Nanobody changes at the surface of ThiS

A lone glutamine on a helix stands out at this site on ThiS, a bacterial sulfur carrier protein, where the rest is strand and loop made mostly of small or nonpolar residues. The binder is a nanobody. All structures and outcomes here are computed, so every change in binding is a prediction and none is a measurement.

Target sequence: MSSPERITVDVNGRPVEVPPGAPVPDVLHAAGIPADRKGIAVALDGAVVPRSQWAETQVDPGAVLEVVTATQGG

Starting nanobody: QVQLQESGGGLVQAGGSLRLSCKASGITIIDFILTWYRQAPGKERELVALILEDGEAFTVDSVKGRFTISRDNVQNTVYLEMNNLKPEDTAVYYCNALDVATNEQYWGQGTQVTVSS

Computed backbone of the complex, before any changes:
């Protein structure tokens, strides 16, 4: 009956709650960002995460995720 | 031995332009994500722009439309073209190379950019 553990991560300045060990795509989903969206890049705690590694990259409590959009003449 | 050498910084008036270069040796940048960061006095280092190994480029909102990142795999160099510079762009700019296969990172020593009003 106890609630599952939840951790808080920051996504572009907005707190989101995810299960411990959530991978980047799950964090994006929790923030309302489609993980299959083209033209985005992700940095975790100031370090860029290649898209090929998103599914294998897990967040810790208090992590800061920065989602950046491609902007060369948009 | 891996080295990233930034150059092209300096003093410029607001509204001016600079082009930063980061020349790599000891690695071939083609397999790396290349990133420019900056750190202003008293502030945390922040992401400015990145370019993926396939050439897709990204810039943060604060510099969108003013800064352009590019790469030249033949010259083993990444560039940051900075236009319409503002005093708030004053910082030390650092080049970073991330090996996508190993997650190993390399950092340059930084180049100072100072924008006077």
């Amino acid at each position: 009956m106890s609630s599952p553990e939840r951790i808080t991560v920051d996504v572009n300045g907005r707190p989101v709650e995810v299960p411990p060990g959530a991978p980047v795509p799950d964090v994006l989903h929790a923030a309302g960002i489609p993980a299959d969206r083209k033209g985005i890049a992700v940095a975790l705690d100031g370090a860029v995460v290649p898209r090929s590694q998103w599914a294998e990259t897990q967040v810790d409590p208090g992590a800061v995720l920065e989602v950046v959009t491609a902007t060369q003449g948009g | 031995q891996v080295q990233l050498q930034e150059s092209g910084g300096g003093l410029v008036q607001a509204g001016g332009s600079l082009r930063l270069s980061c020349k790599a040796s000891g690695i071939t940048i083609i397999d790396f994500i290349l990133t420019w960061y900056r750190q202003a006095p008293g502030k945390e280092r922040e992401l400015v722009a990145l370019i993926l190994e396939d050439g897709e480029a990204f810039t943060v909102d604060s510099v969108k439309g003013r800064f352009t990142i590019s790469r030249d795999n033949v010259q083993n160099t990444v560039y940051l073209e900075m236009n319409n510079l503002k005093p708030e762009d004053t910082a030390v700019y650092y080049c970073n190379a991330l090996d996508v296969a190993t997650n190993e990172q390399y950092w340059g020593q930084g180049t100072q950019v100072t924008v006077s009003s």

Numbering runs sequentially along each chain, without an antibody numbering scheme. At the start, the binder's CDR2 lies against the target around Ala41 and Val68, its CDR3 reaches Pro50 and Gln53, and its framework Tyr37 hydrogen-bonds to the backbone of target Gly46. Each round changes binder residues in the parent sequence, meaning the best design so far.

Round 1. With Phe58→Asn + Val100→Leu, the complex is predicted to weaken. In CDR2, Phe58 covers target Gly39, Ile40, Ala41, Val68, Thr69 and Ala70, while Val100 in CDR3 only grazes Gln53. The variant has no reliable pose, but a small amide seems a poor substitute for a ring on this largely nonpolar patch.

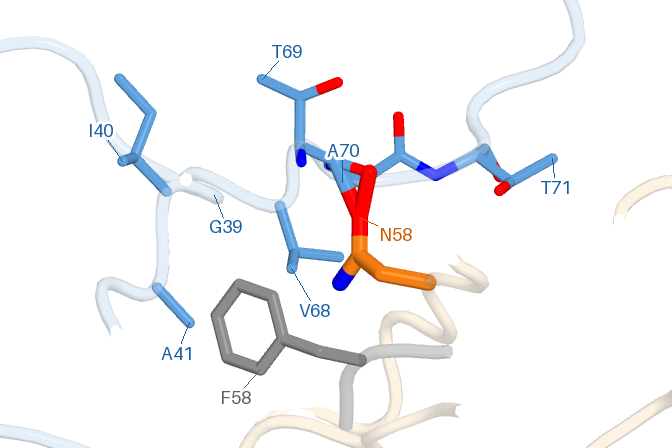
Phe58→Asn near target Ala41, Val68 and Ala70, with the old side chain gray, the new one orange and target residues blue. These views use one predicted model apiece and draw its polar contacts as dashes; the text goes by what most predictions agree on, which may be fewer bonds.

Round 2. The Thr35→Lys + Phe58→Asn variant is expected to bind far more loosely than the parent sequence. Thr35 in CDR1 just brushes target Val48, and no dependable pose emerges after the changes. A long, charged lysine beside that valine may compound the loss of the ring.

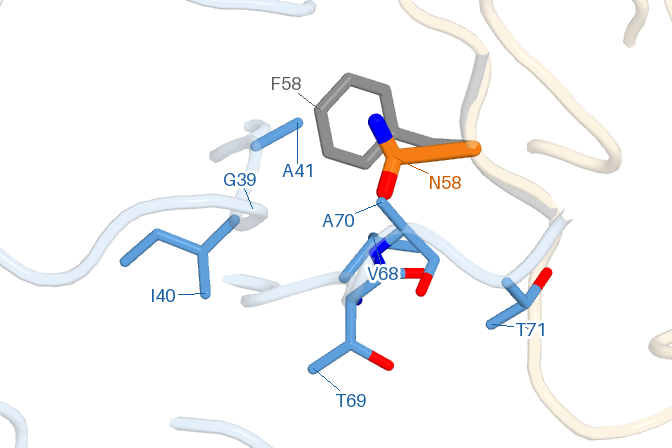
Phe58→Asn laid onto the earlier design's pose, near target Ala41, Val68 and Ala70.

Round 3. The interaction made by Ala57→Arg + Leu98→Trp loses predicted strength. Ala57 in CDR2 lightly touches target Ala70 and Thr71, and Leu98 in CDR3 rests on Pro50. Both replacements are much bulkier, so crowding is plausible, though the variant cannot be placed well enough to tell.

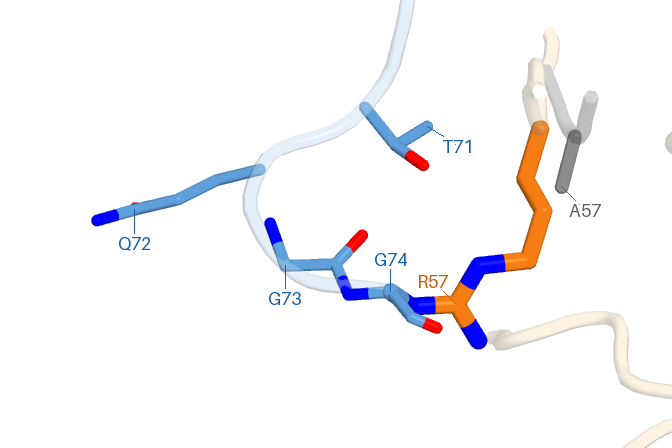
Ala57→Arg beside target Thr71, Gln72, Gly73 and Gly74.

Round 4. After Thr59→Pro + Asn103→Gly, the modelled complex holds about as before. Proline keeps the faint CDR2 contacts with target Val68, Thr69 and Thr71. Glycine gives up a CDR3 hydrogen bond to Gln53, while binder Lys64 gains one to the Thr69 backbone, perhaps in compensation. Neither change is kept.

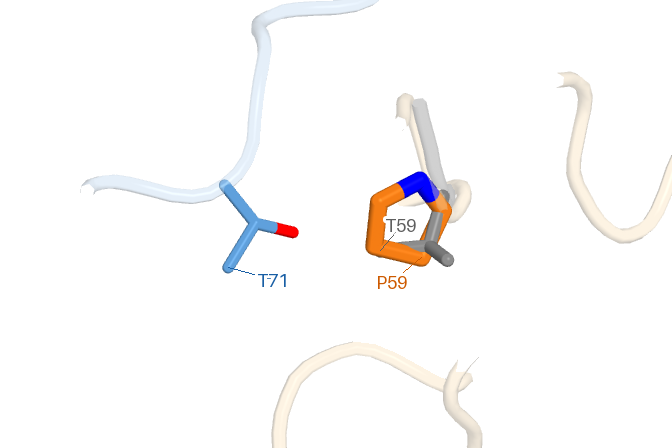
Thr59→Pro next to target Thr71.

Round 5. Leu50→Phe + Val100→Pro likely binds more tightly than the parent sequence, by prediction. In CDR2, Leu50 packs only against target Ala41, whereas phenylalanine also reaches Val48 and Val68. Pro100 turns a glancing contact into packing on Pro50 and a backbone hydrogen bond to Gln53. Wider nonpolar coverage and a stiffer CDR3 may both help, and both changes carry forward.

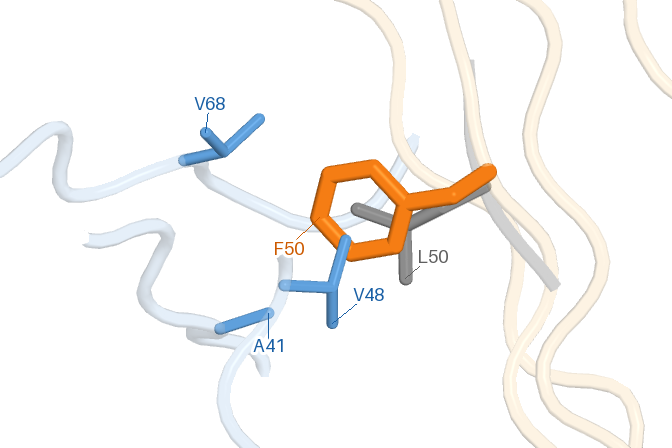
Leu50→Phe among target Ala41, Val48 and Val68.

Round 6. The interaction made by Phe58→Leu + Asn103→Asp loses a great deal of predicted strength, and its pose is uncertain. Leucine is nonpolar but lacks the ring's broad face for the patch around target Ala41. Aspartate lacks the hydrogen-bond donor that asparagine can offer Gln53. Either could matter.

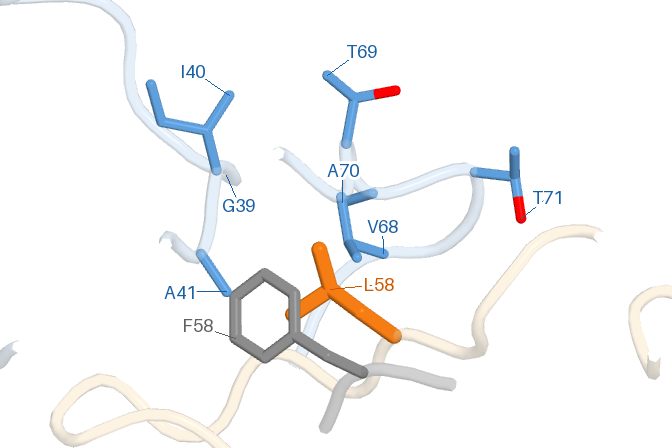
Phe58→Leu near target Ile40, Ala41, Val68 and Ala70.

Round 7. Owing to Asn103→Gly + Glu104→Arg, the computed complex weakens sharply and has no trustworthy pose. Asn103 bonds to target Gln53 in the parent sequence, while its CDR3 neighbor Glu104 has no steady contact. Glycine was tolerated in round 4, which casts suspicion on the charge reversal, although the parent sequence and accompanying change differed then.

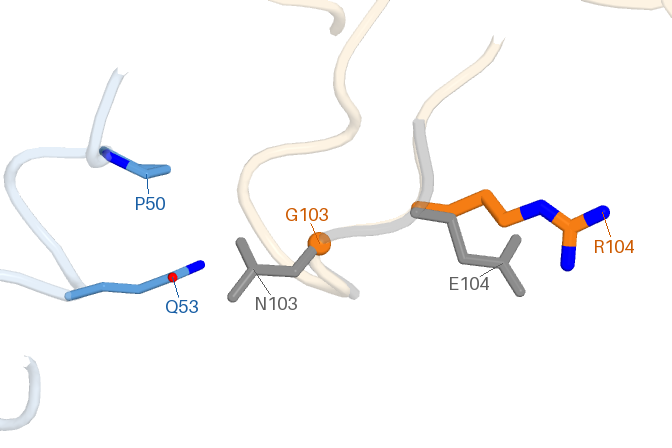
Asn103→Gly + Glu104→Arg laid onto the earlier design's pose, near target Pro50 and Gln53.

Round 8. Glu56→Tyr + Phe58→Leu is expected to be a much looser binder than the parent sequence. Glu56 in CDR2 packs against target Ala70, at the edge of the patch under Phe58. No convincing pose remains, and an aromatic ring two positions away apparently cannot stand in for the one removed.

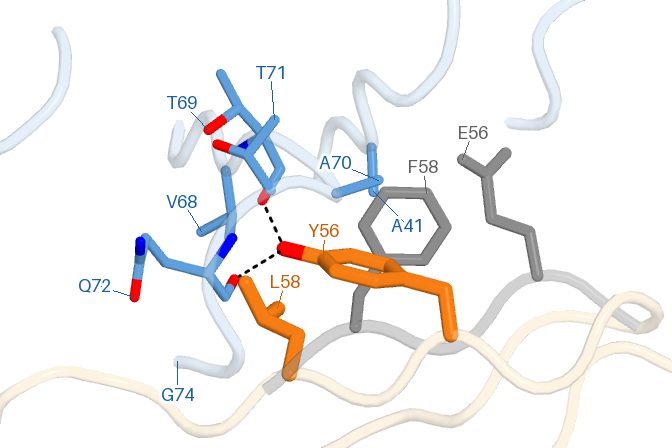
Glu56→Tyr + Phe58→Leu near target Ala41, Val68, Ala70 and Gln72.

Round 9. The interaction made by Leu98→Gln gains predicted strength. Leucine's packing on target Pro50 gives way to a hydrogen bond with the Val48 backbone. Binder Phe58 also loses contact with Gly39, and Pro100 with Pro50. Since this change stands alone, satisfying a backbone polar group appears to be worth more than the lost packing. Gln98 joins the parent sequence.

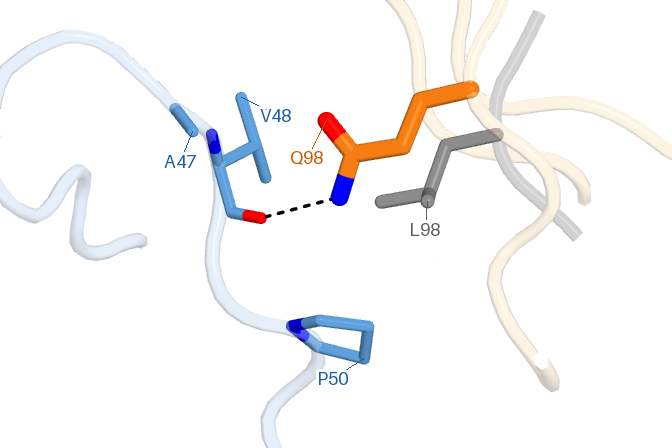
Leu98→Gln beside target Ala47, Val48 and Pro50.

Round 10. With Pro100→Tyr + Gln105→Met, the complex is predicted to stay about as strong. Tyrosine keeps the backbone hydrogen bond to target Gln53 and adds packing on Pro50, while methionine in CDR3 settles against Ala47, which glutamine hardly reached. The contacts do not explain the lack of gain, and the pair is set aside.

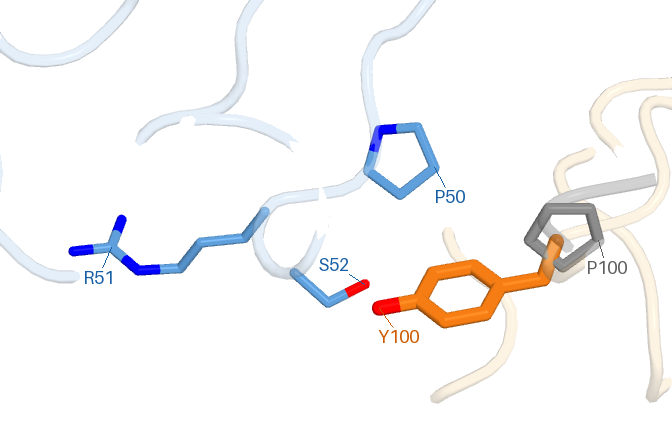
Pro100→Tyr near target Pro50, Arg51 and Ser52.

Round 11. Phe58→Met + Pro100→Lys is modelled as far looser than the parent sequence. Methionine holds target Ile40, Ala41 and Ala70 but lets go of Val68 and Thr69, and Lys100 only skims Gln53, without the backbone hydrogen bond. Binder Lys64 loses the bond it makes to Thr69 in the parent sequence. New packing of binder Val60 on Val68 seems too little to offset these losses.

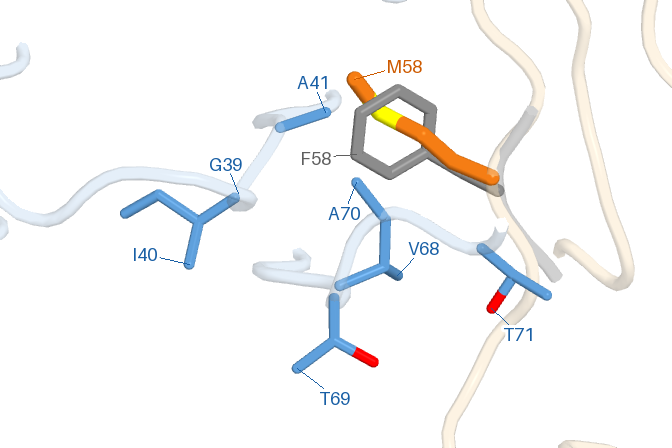
Phe58→Met near target Ile40, Ala41, Val68, Thr69 and Ala70.

Round 12. The interaction made by Phe50→Met + Thr59→Gln suffers a large predicted loss. Methionine still touches target Ala41, Val48 and Val68, while Gln59 adds a backbone-to-backbone hydrogen bond with Thr69 and packs on Thr71. Elsewhere, binder Leu47 bonds to Glu66, Phe58 regains Gly39 and Val60 meets Val68, though Lys64 loses its Thr69 bond. These mostly added contacts leave the drop unexplained, but a flexible chain may fit less snugly than a ring.

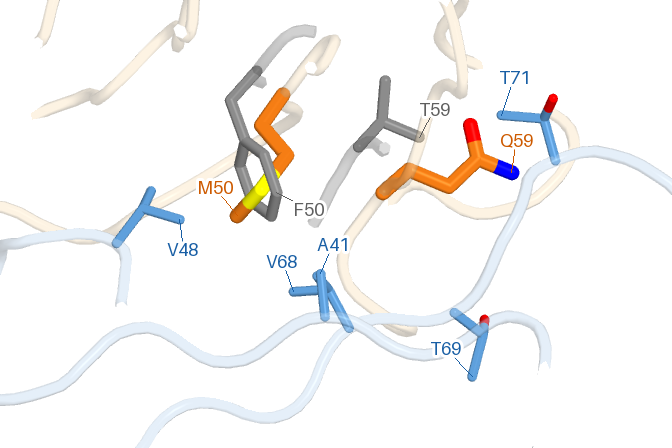
Phe50→Met + Thr59→Gln near target Ala41, Val48, Val68, Thr69 and Thr71.

Round 13. Ala57→Pro leaves the computed strength of the complex about the same. Both residues make a backbone-to-backbone hydrogen bond with target Thr71, and proline adds some packing there. The position seems to contribute mainly through its backbone, and alanine stays.

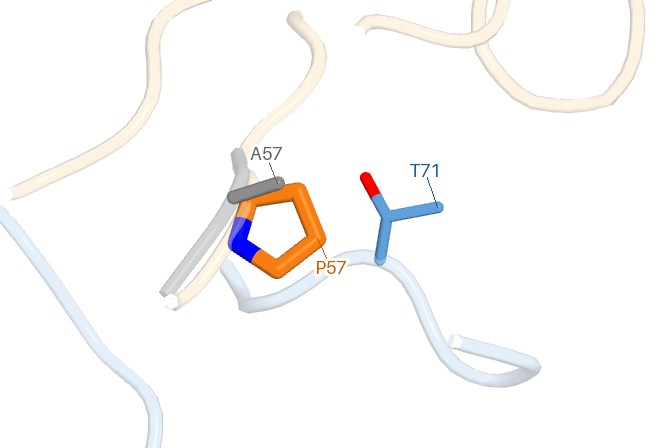
Ala57→Pro against target Thr71.

Round 14. Pro100→Leu + Asn103→Pro is expected to bind more loosely than the parent sequence. Leucine packs on target Pro50 but loses the backbone bond to Gln53, and Pro103 makes no lasting contact. Losing both hydrogen bonds to Gln53 probably outweighs the added packing.

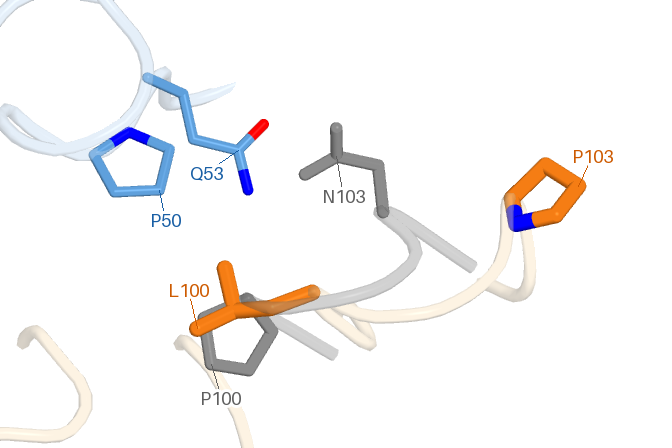
Pro100→Leu + Asn103→Pro near target Pro50 and Gln53.

Round 15. The interaction made by Glu56→Val + Gln105→Met gains predicted strength. Valine touches target Ala70 less than glutamate does but removes a charge beside a nonpolar patch, and methionine again packs on Ala47. Met105 brought no net gain alongside Tyr100 in round 10, so the credit cannot be assigned. Both changes carry forward.

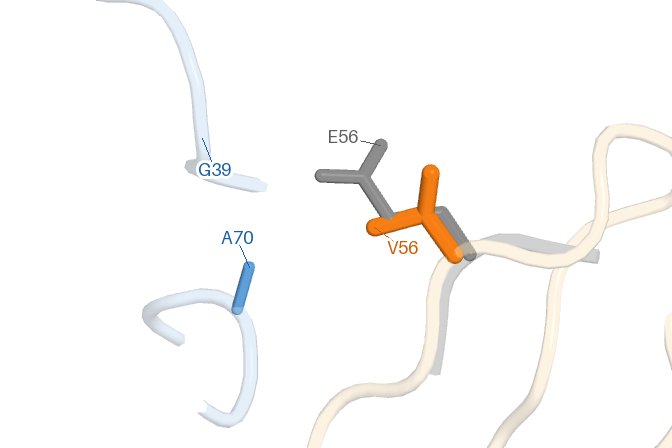
Glu56→Val near target Gly39 and Ala70.

Round 16. Owing to Phe50→Leu + Val56→Thr, the modelled complex weakens. Leucine retreats to target Ala41 alone, giving up Val48 and Val68, while threonine grazes Ala70 as valine does. Binder Phe58 picks up Gly39 and Gln98 packs on Val48. The lost reach of the ring is the likelier cause, consistent with round 5.

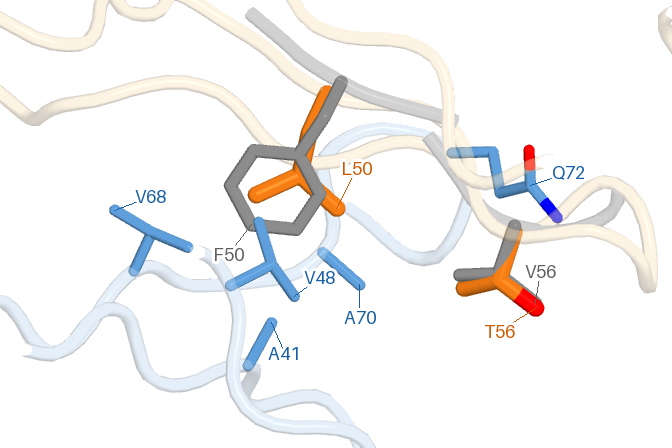
Phe50→Leu + Val56→Thr near target Ala41, Val48, Val68 and Ala70.

Round 17. Phe58→Met + Asn103→Gln is predicted to bind far more loosely than the parent sequence. Methionine covers most of the ring's patch, adding target Gly39 and losing Thr69. The longer Gln103 lies on Pro50 instead of bonding to Gln53, and binder Pro100 loses its Gln53 bond too. Both ends of the interface may therefore share in the loss.

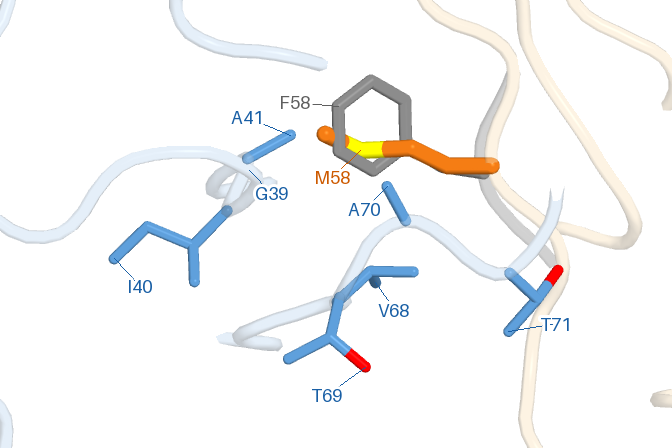
Phe58→Met near target Gly39, Ile40, Ala41, Val68 and Ala70.

The best design comes from round 15 and carries Leu50→Phe + Glu56→Val + Leu98→Gln + Val100→Pro + Gln105→Met. It is predicted to bind far better than the start, with a confidently modelled interface.

Final nanobody: QVQLQESGGGLVQAGGSLRLSCKASGITIIDFILTWYRQAPGKERELVAFILEDGVAFTVDSVKGRFTISRDNVQNTVYLEMNNLKPEDTAVYYCNAQDPATNEMYWGQGTQVTVSS

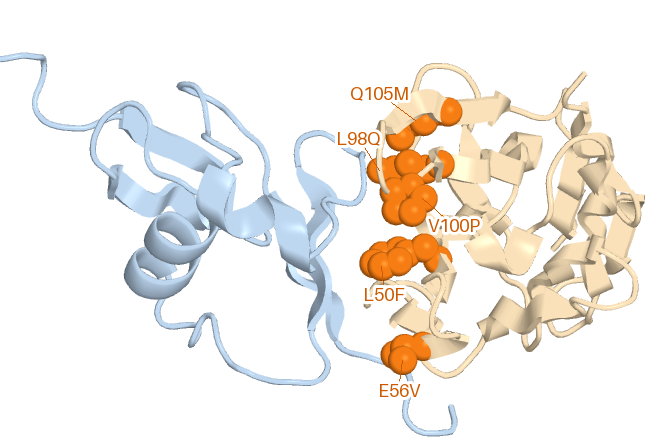
The final complex, with the target pale blue, the binder pale orange and side chains that differ from the start as orange spheres.

The predictions favor two aromatic rings on the target's nonpolar face: binder Phe50 across Ala41, Val48 and Val68, and Phe58 over Ile40, Ala41 and Val68 through Ala70. Every variant that gives up either ring fares worse, although each also carries a second change. At the margins, the favored design has nonpolar Val56 near target Ala70, Met105 on Ala47 and Ile33 on Val48.

Around this core, the predictions favor hydrogen bonds, many to the target's backbone. Binder Gln98 to Val48 is the one gain traced to a single change. Tyr37 bonds to target Gly46, Lys64 to Thr69, and Ala57 and Thr59 to Thr71. Target Gln53 is best met by Asn103 and the backbone at binder position 100, where proline or tyrosine preserves the bond. They argue against replacing the rings with aliphatic or polar side chains and against losing both Gln53 bonds. More tentatively, they disfavor the lysines and arginines tried at binder positions 35, 57, 100 and 104. Extra contact alone does not reliably improve predicted binding.